# Fitting a helical minibinder to a hemerythrin-like protein

A tryptophan, with its broad indole ring, sat among leucine, valine, phenylalanine and tyrosine side chains on a helical surface bordered by charged residues. That surface belonged to the target, a hemerythrin-like domain-containing protein from a Bacteroidota bacterium. All structures and outcomes described here were model predictions, and none came from experiment.

Target sequence: MKLEWDEAMSTGVKEVDDAHKLLMVWINKLTVDMRSGNGRKEIFSVLNFLEQYAALHFAHEEGCMLQYQCPSAESNKKAHEEFLEYFKRMKKQIETDGPTVKAVIDIKDAMGNWLKNHIMKTDICLAQCVKDGSTAIDV

Starting binder: MSRKEIRKEIDKLLSELHELLVEFLEADDSDTGERKKIKKKIKRLVRKLMKLIKKDPDEDDEYDKKDMKFLKIVMKYVS

The 79-residue binder faced the target with its first and third helices. Helix 1 lay along target Leu22, Val25 and Trp26, while helix 3 covered target Phe49, Tyr53, Leu56 and His60. Each design was made by substituting binder residues in the template, meaning the best design so far, and was compared with it.

## 1. Asp29 to Ala, Tyr77 to Asp

With Asp29 changed to Ala and Tyr77 to Asp, the design ranked worse. In the loop after helix 1, alanine gave up a salt bridge to target Lys29, though it also removed a like charge near target Asp33. On helix 3, Asp77 still touched target Trp26 and Phe49, but offered those rings a carboxylate, which is costly to shield from water. Either change could have hurt, and neither was kept.

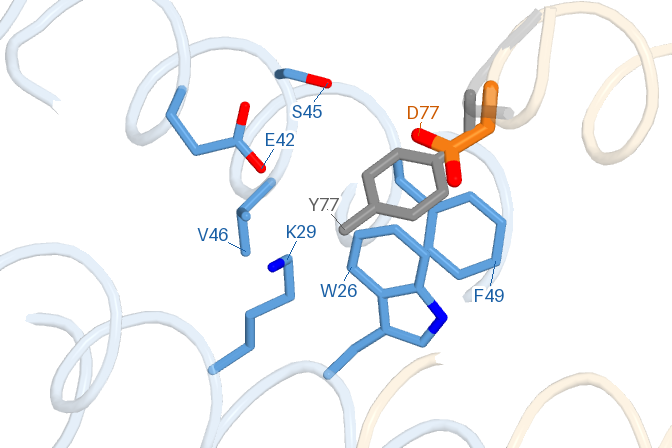
Tyr77 to Asp, with the old side chain in gray, the new one in orange and target residues, including Trp26 and Phe49, in blue. Each close-up shows one of several predicted models, with close polar atoms joined by dashes; some don't hold up in repeat predictions, and the text doesn't count them.

## 2. Ser15 to Asp, His18 to Val, Lys69 to Trp

Changing Ser15 to Asp, His18 to Val and Lys69 to Trp gave a far poorer predicted binder. His18 had rested against target Asp18 and Leu22 and hydrogen-bonded to target Tyr53, whereas the shorter valine made no lasting contact. Asp15 turned a hydrogen bond with target Lys14 into a salt bridge, but sat near the like-charged target Asp18. Trp69 stayed on target Leu56. Losing the histidine was a plausible cause, though not an isolated one.

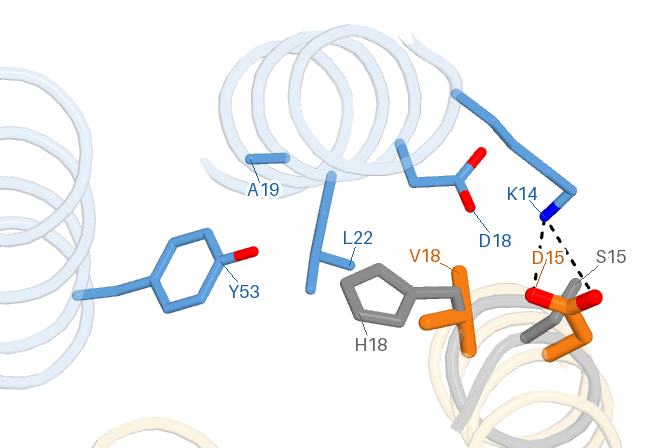
His18 to Val and Ser15 to Asp, beside target Lys14, Asp18, Leu22 and Tyr53.

## 3. Ser15 to Glu, Glu26 to Met, Lys66 to Thr

The combination of Ser15 to Glu, Glu26 to Met and Lys66 to Thr ranked far worse. In the template, Ser15 hydrogen-bonded to target Lys14, Glu26 grazed target Val25, and Lys66 leaned on target His60. The altered binder could not be placed reliably, so there were no new contacts to explain the result.

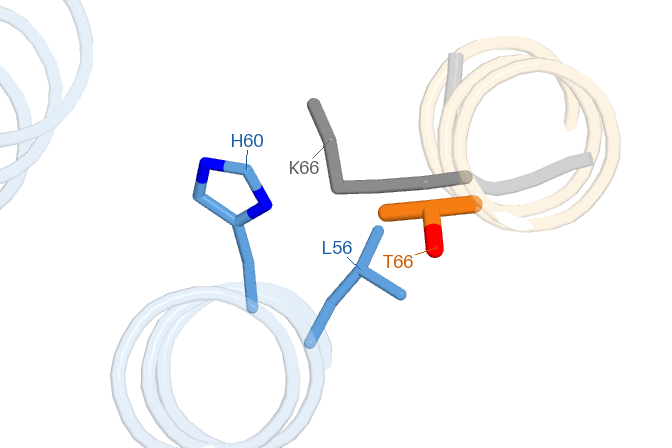
Lys66 to Thr, near target Leu56 and His60.

## 4. Leu21 to Glu, Leu25 to Met, Glu26 to Asp

On helix 1, Leu21 to Glu, Leu25 to Met and Glu26 to Asp were predicted to weaken binding greatly. Glu21 pressed a charged side chain against the nonpolar target Leu22, probably a poor match. Met25 kept target Val25 and Trp26 and reached target Lys29, while Asp26 made no steady contact. Helix 3 gained some contacts, but binder His18 lost its hydrogen bond to target Tyr53, and binder Val22 left target Val25.

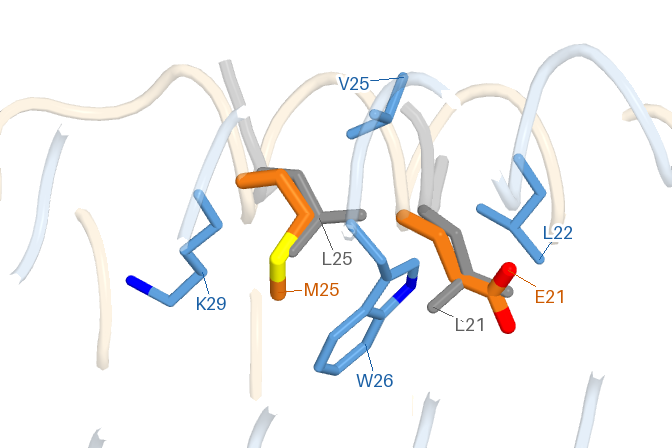
Leu25 to Met and Leu21 to Glu, against target Leu22, Val25, Trp26 and Lys29.

## 5. Asp29 to Glu, Phe70 to Ser

Asp29 to Glu with Phe70 to Ser made a poorer predicted binder. Glu29 preserved both the salt bridge to target Lys29 and the closeness to target Asp33. Phe70, on helix 3, had nestled against target Leu22 and Tyr53, but serine only brushed target Tyr53 and Leu56. The missing ring was therefore the likelier cause.

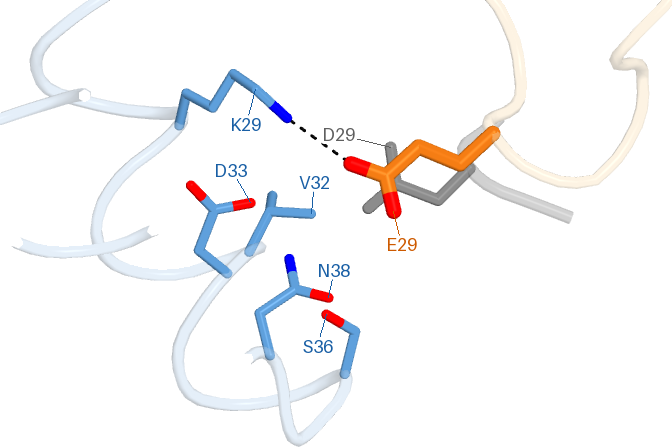
Asp29 to Glu, near target Lys29 and Asp33.

## 6. Leu21 to Lys, Asp67 to Tyr

The design carrying Leu21 to Lys and Asp67 to Tyr ranked far worse, and the starting binder remained the template. Leu21 had touched target Leu22, while Asp67 had no regular partner. No dependable arrangement of the new complex emerged. Together with design 4, this suggested that position 21 tolerated neither sign of charge.

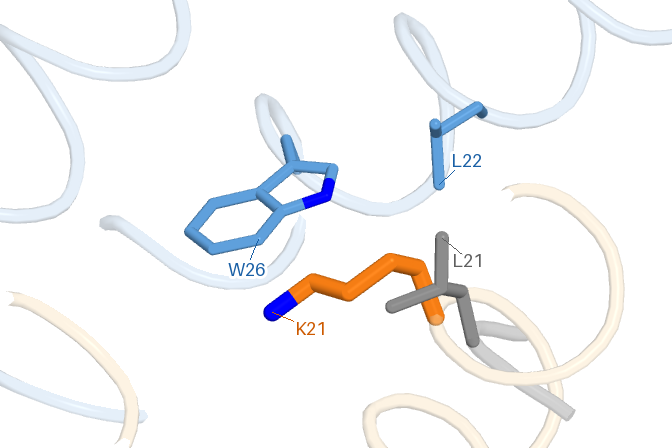
Leu21 to Lys, beside target Leu22 and Trp26.

## 7. Leu21 to Tyr, Tyr63 to Arg

Changing Leu21 to Tyr and Tyr63 to Arg gave a better predicted binder. Tyr21 retained target Leu22 and extended to target Trp26 and Phe49, setting its ring among theirs. Arg63 surrendered the old tyrosine's contact with target His60 and its hydrogen bond to target Gln67. Binder Val22 and Glu26 also settled onto target Leu22 and Val25, respectively. Fuller packing along helix 1 probably outweighed the loss on helix 3. Both substitutions entered the template.

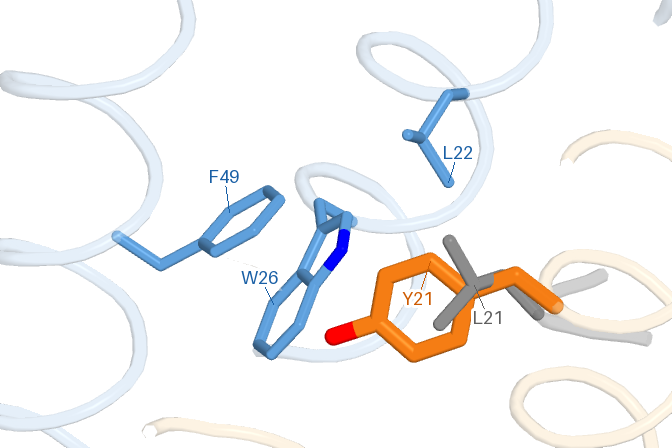
Leu21 to Tyr, with target Leu22, Trp26 and Phe49.

## 8. Leu25 to Gln, Phe70 to Met

Together, Leu25 to Gln and Phe70 to Met were predicted to weaken binding sharply. Gln25 gained a hydrogen bond to target Lys29, but brought a polar amide against target Val25 and Trp26. Met70 held target Tyr53 and let go of target Leu22. The new hydrogen bond apparently could not repay the poorer cover of this nonpolar surface.

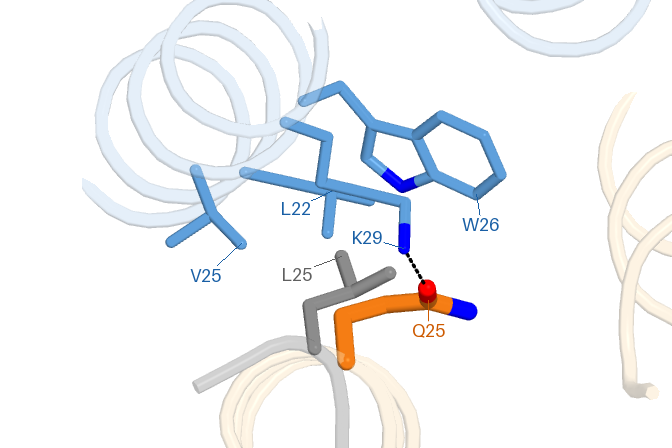
Leu25 to Gln, among target Leu22, Val25, Trp26 and Lys29.

## 9. Asp11 to His, Ile73 to Phe

With Asp11 changed to His and Ile73 to Phe, the design ranked far worse. His11 removed a like charge near target Glu15 and touched both it and target Lys14. Phe73 kept target Phe49 but exchanged target Gln52 for Trp26. The whole binder shifted, breaking the hydrogen bond from its His18 to target Tyr53 and undoing the contacts that its Val22 and Glu26 had gained. The bulky ring may have crowded helix 1 out of place.

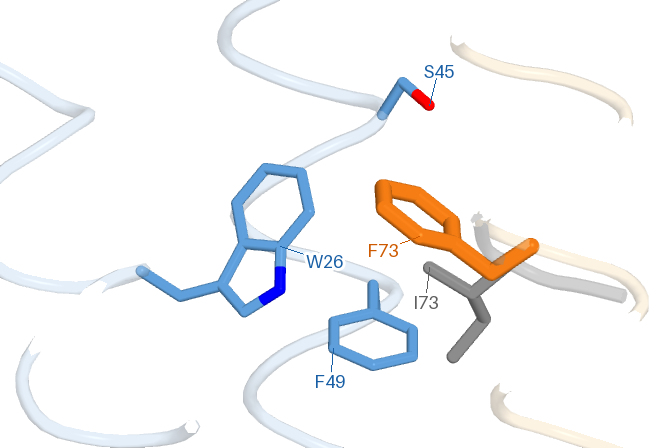
Ile73 to Phe near target Trp26, Ser45 and Phe49, with the old binder laid onto the new pose.

## 10. Arg35 to Asp, Lys69 to Ile, Lys76 to Tyr

Arg35 to Asp, Lys69 to Ile and Lys76 to Tyr produced a much poorer predicted binder. On helix 2, Asp35 removed a positive charge near target Lys29 without pairing with it. Ile69 added target Gln52 and Tyr53 to its Leu56 contact, and Tyr76 reached target Glu42. The binder shifted here too: its His18 lost the bond to target Tyr53, its Tyr21 left target Phe49, and its Val22 left target Leu22. Helix 3 seemed to gain at the expense of helix 1.

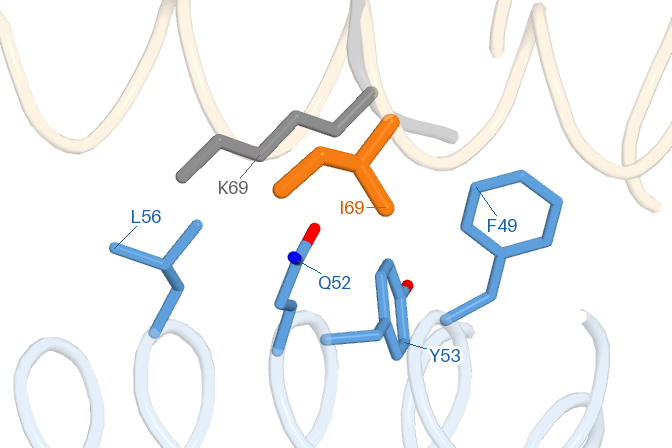
Lys69 to Ile near target Gln52, Tyr53 and Leu56, with the old binder superimposed on the new pose.

## 11. Glu19 to Gly, Tyr77 to Glu

The pairing of Glu19 to Gly and Tyr77 to Glu ranked far worse. Tyr77 had lain against target Trp26, Ser45, Asn48 and Phe49 and hydrogen-bonded to target Gln52. Glutamate managed only a hydrogen bond to target Ser45, so the lost packing was a likely cost. Glu19 had merely skimmed target Lys14, but a flexible glycine there may have destabilized helix 1.

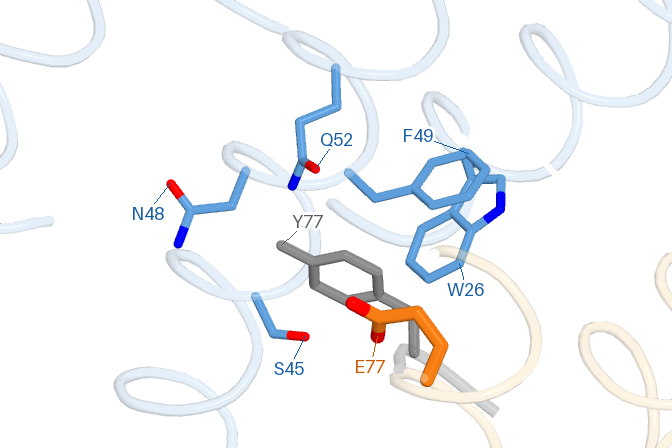
Tyr77 to Glu, with target Trp26, Ser45, Asn48, Phe49 and Gln52.

## 12. Val22 to Ile, Ile73 to Met, Tyr77 to His

Val22 to Ile, Ile73 to Met and Tyr77 to His were predicted to strengthen binding. The slightly larger Ile22 kept target Leu22 and Val25 and added target Lys21. Met73 kept target Phe49 and Gln52 and reached target Tyr53, its flexible chain perhaps fitting where phenylalanine had not. His77 retained only target Trp26, so the gain more likely came from the other positions. All three were carried forward.

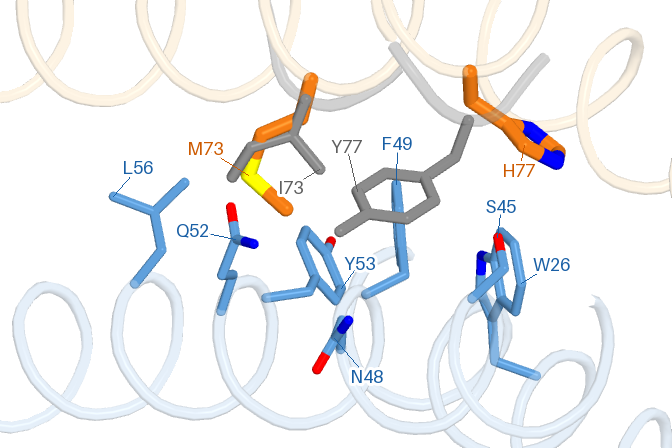
Ile73 to Met and Tyr77 to His, facing target Trp26, Phe49, Gln52 and Tyr53.

## 13. Leu25 to Tyr, Phe70 to Leu

Changing Leu25 to Tyr and Phe70 to Leu gave a far poorer predicted binder. Leu25 had fitted against target Val25, Trp26 and Lys29, and Phe70 against target Leu22 and Tyr53. Tyrosine may have been too large for one site, or leucine too small for the other, but the new complex was too uncertain to tell.

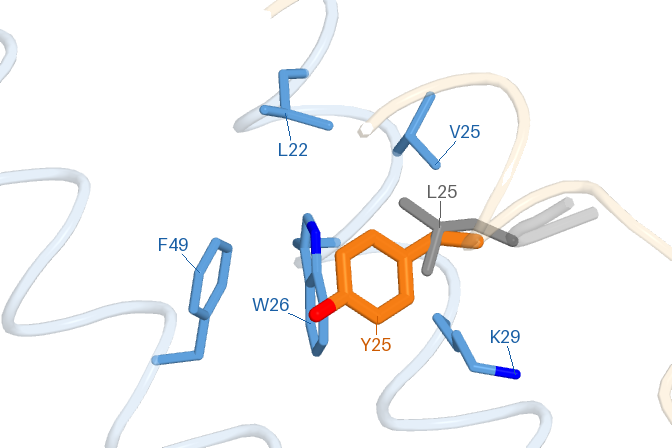
Leu25 to Tyr, near target Val25, Trp26 and Lys29.

## 14. Asp11 to Lys, Lys66 to Gln

With Asp11 changed to Lys and Lys66 to Gln, the design ranked better. Asp11 had no stable contact in the template, whereas Lys11 lay against target Glu15. Gln66 gave up a salt bridge to that same glutamate but stayed on target Leu56 and His60. A long, positive side chain on helix 1 plausibly suited this acidic spot, although neither substitution was tested alone. This design became the template.

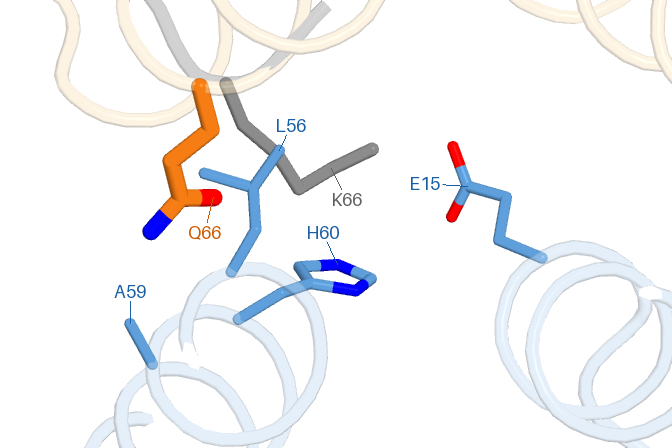
Lys66 to Gln, with target Glu15, Leu56, Ala59 and His60.

## 15. Lys8 to Ala, Lys69 to Gln

Lys8 to Ala with Lys69 to Gln ranked about the same, and the template stood. Position 8 did not engage the target in either form. Gln69 touched target Leu56 as lysine had, presumably through the methylene groups that both side chains possess.

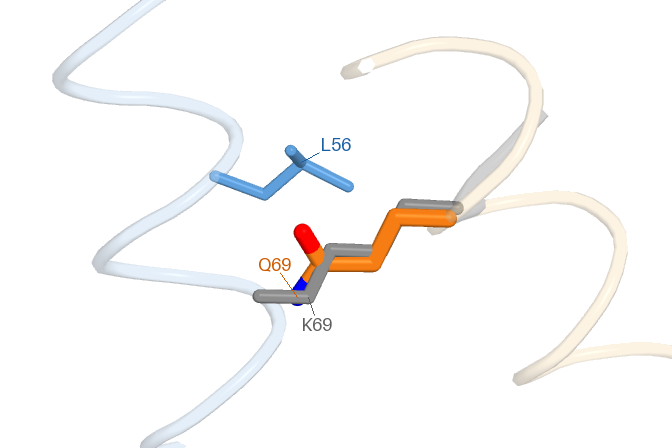
Lys69 to Gln, beside target Leu56.

## 16. Asp60 to His, Lys69 to Gln

Combining Asp60 to His with Lys69 to Gln left predicted binding essentially unchanged. Binder position 60, in the loop before helix 3, found no partner, and Gln69 again preserved the contact with target Leu56. Neither substitution was adopted.

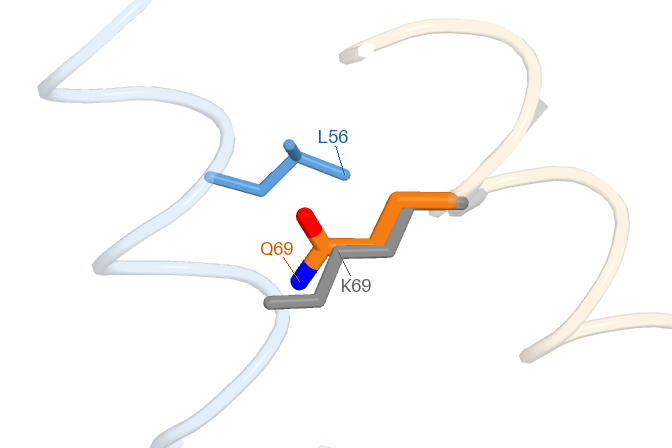
Lys69 to Gln in this design, with target Leu56.

## 17. Ser30 to Ala, Lys41 to Met

Ser30 to Ala and Lys41 to Met yielded a comparable predicted binder and were not retained. Neither position, one in a loop and one on helix 2, held a contact with the target before or after.

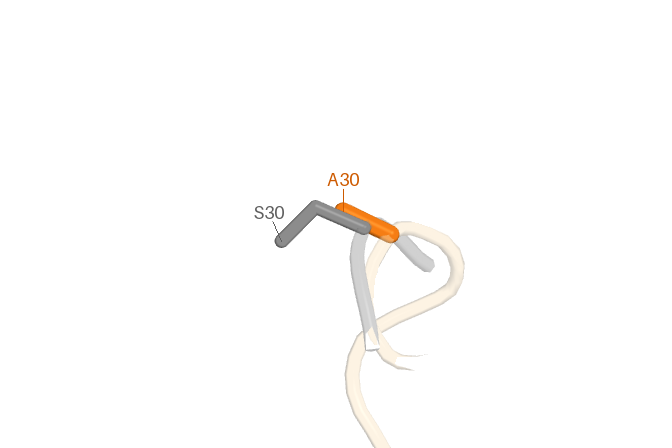
Ser30 to Ala, with no target residue close enough to draw.

## 18. Glu59 to Arg, Asp60 to His

The design with Glu59 to Arg and Asp60 to His ranked about level with the template, which was kept. The loop became considerably less acidic, but it made no steady contact with the target, which probably explained the indifference.

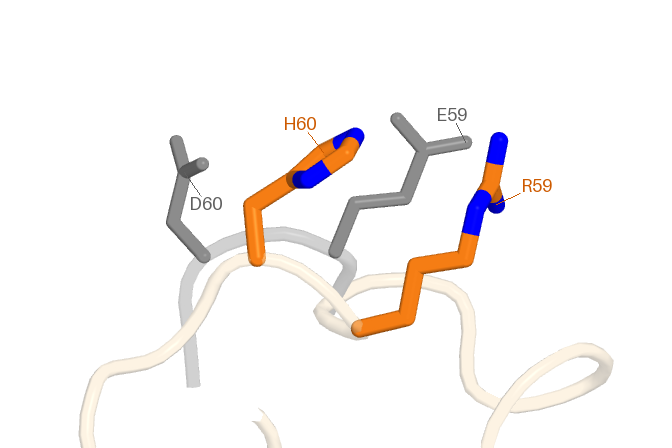
Glu59 to Arg and Asp60 to His, with no target residue near enough to show.

## The resulting binder

Design 14 was the best overall. It ranked far better than the starting binder, and its interface was predicted with confidence.

Final sequence: MSRKEIRKEIKKLLSELHELYIEFLEADDSDTGERKKIKKKIKRLVRKLMKLIKKDPDEDDERDKQDMKFLKMVMKHVS

It carried Asp11 to Lys, Leu21 to Tyr, Val22 to Ile, Tyr63 to Arg, Lys66 to Gln, Ile73 to Met and Tyr77 to His. In this complex binder Arg63, initially without a partner, rested against target His60 and hydrogen-bonded to it.

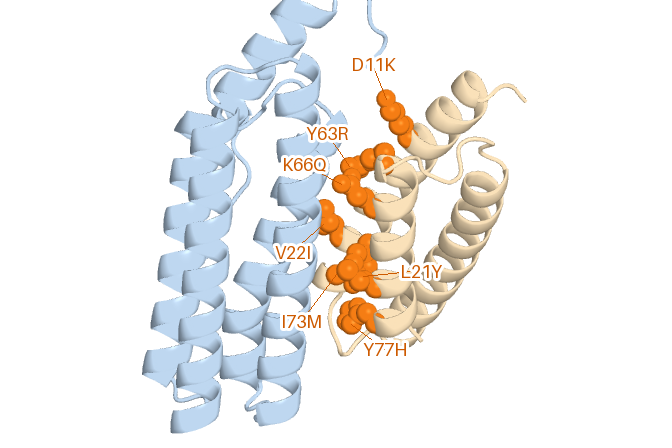
The whole final complex, with the target in pale blue, the binder in pale orange and side chains that differ from the start as orange spheres.

## What this target wanted

Because substitutions always came in groups, the preferences at single positions were inferences. The predictions favored close, largely nonpolar cover of target Leu22, Val25, Trp26, Phe49 and Tyr53. On binder helix 1, that meant an aromatic ring at 21, isoleucine at 22 and leucine at 25, with His18 hydrogen-bonded to target Tyr53. Every design seen to lose that bond ranked far worse. On helix 3, it meant phenylalanine at 70, flexible methionine at 73 and a ring, tyrosine or histidine, at 77. Toward the edge, the favored binder set Lys11 by target Glu15, Arg63 and Gln66 by target His60, and either lysine or glutamine at 69 over target Leu56.

The predictions disfavored designs with a charge at binder position 21, an acid at 77, or any of the tested replacements for His18, Leu25 and Phe70. Changes confined to positions away from the interface made little difference. Extra contacts on helix 3 were favored only when helix 1 kept its own.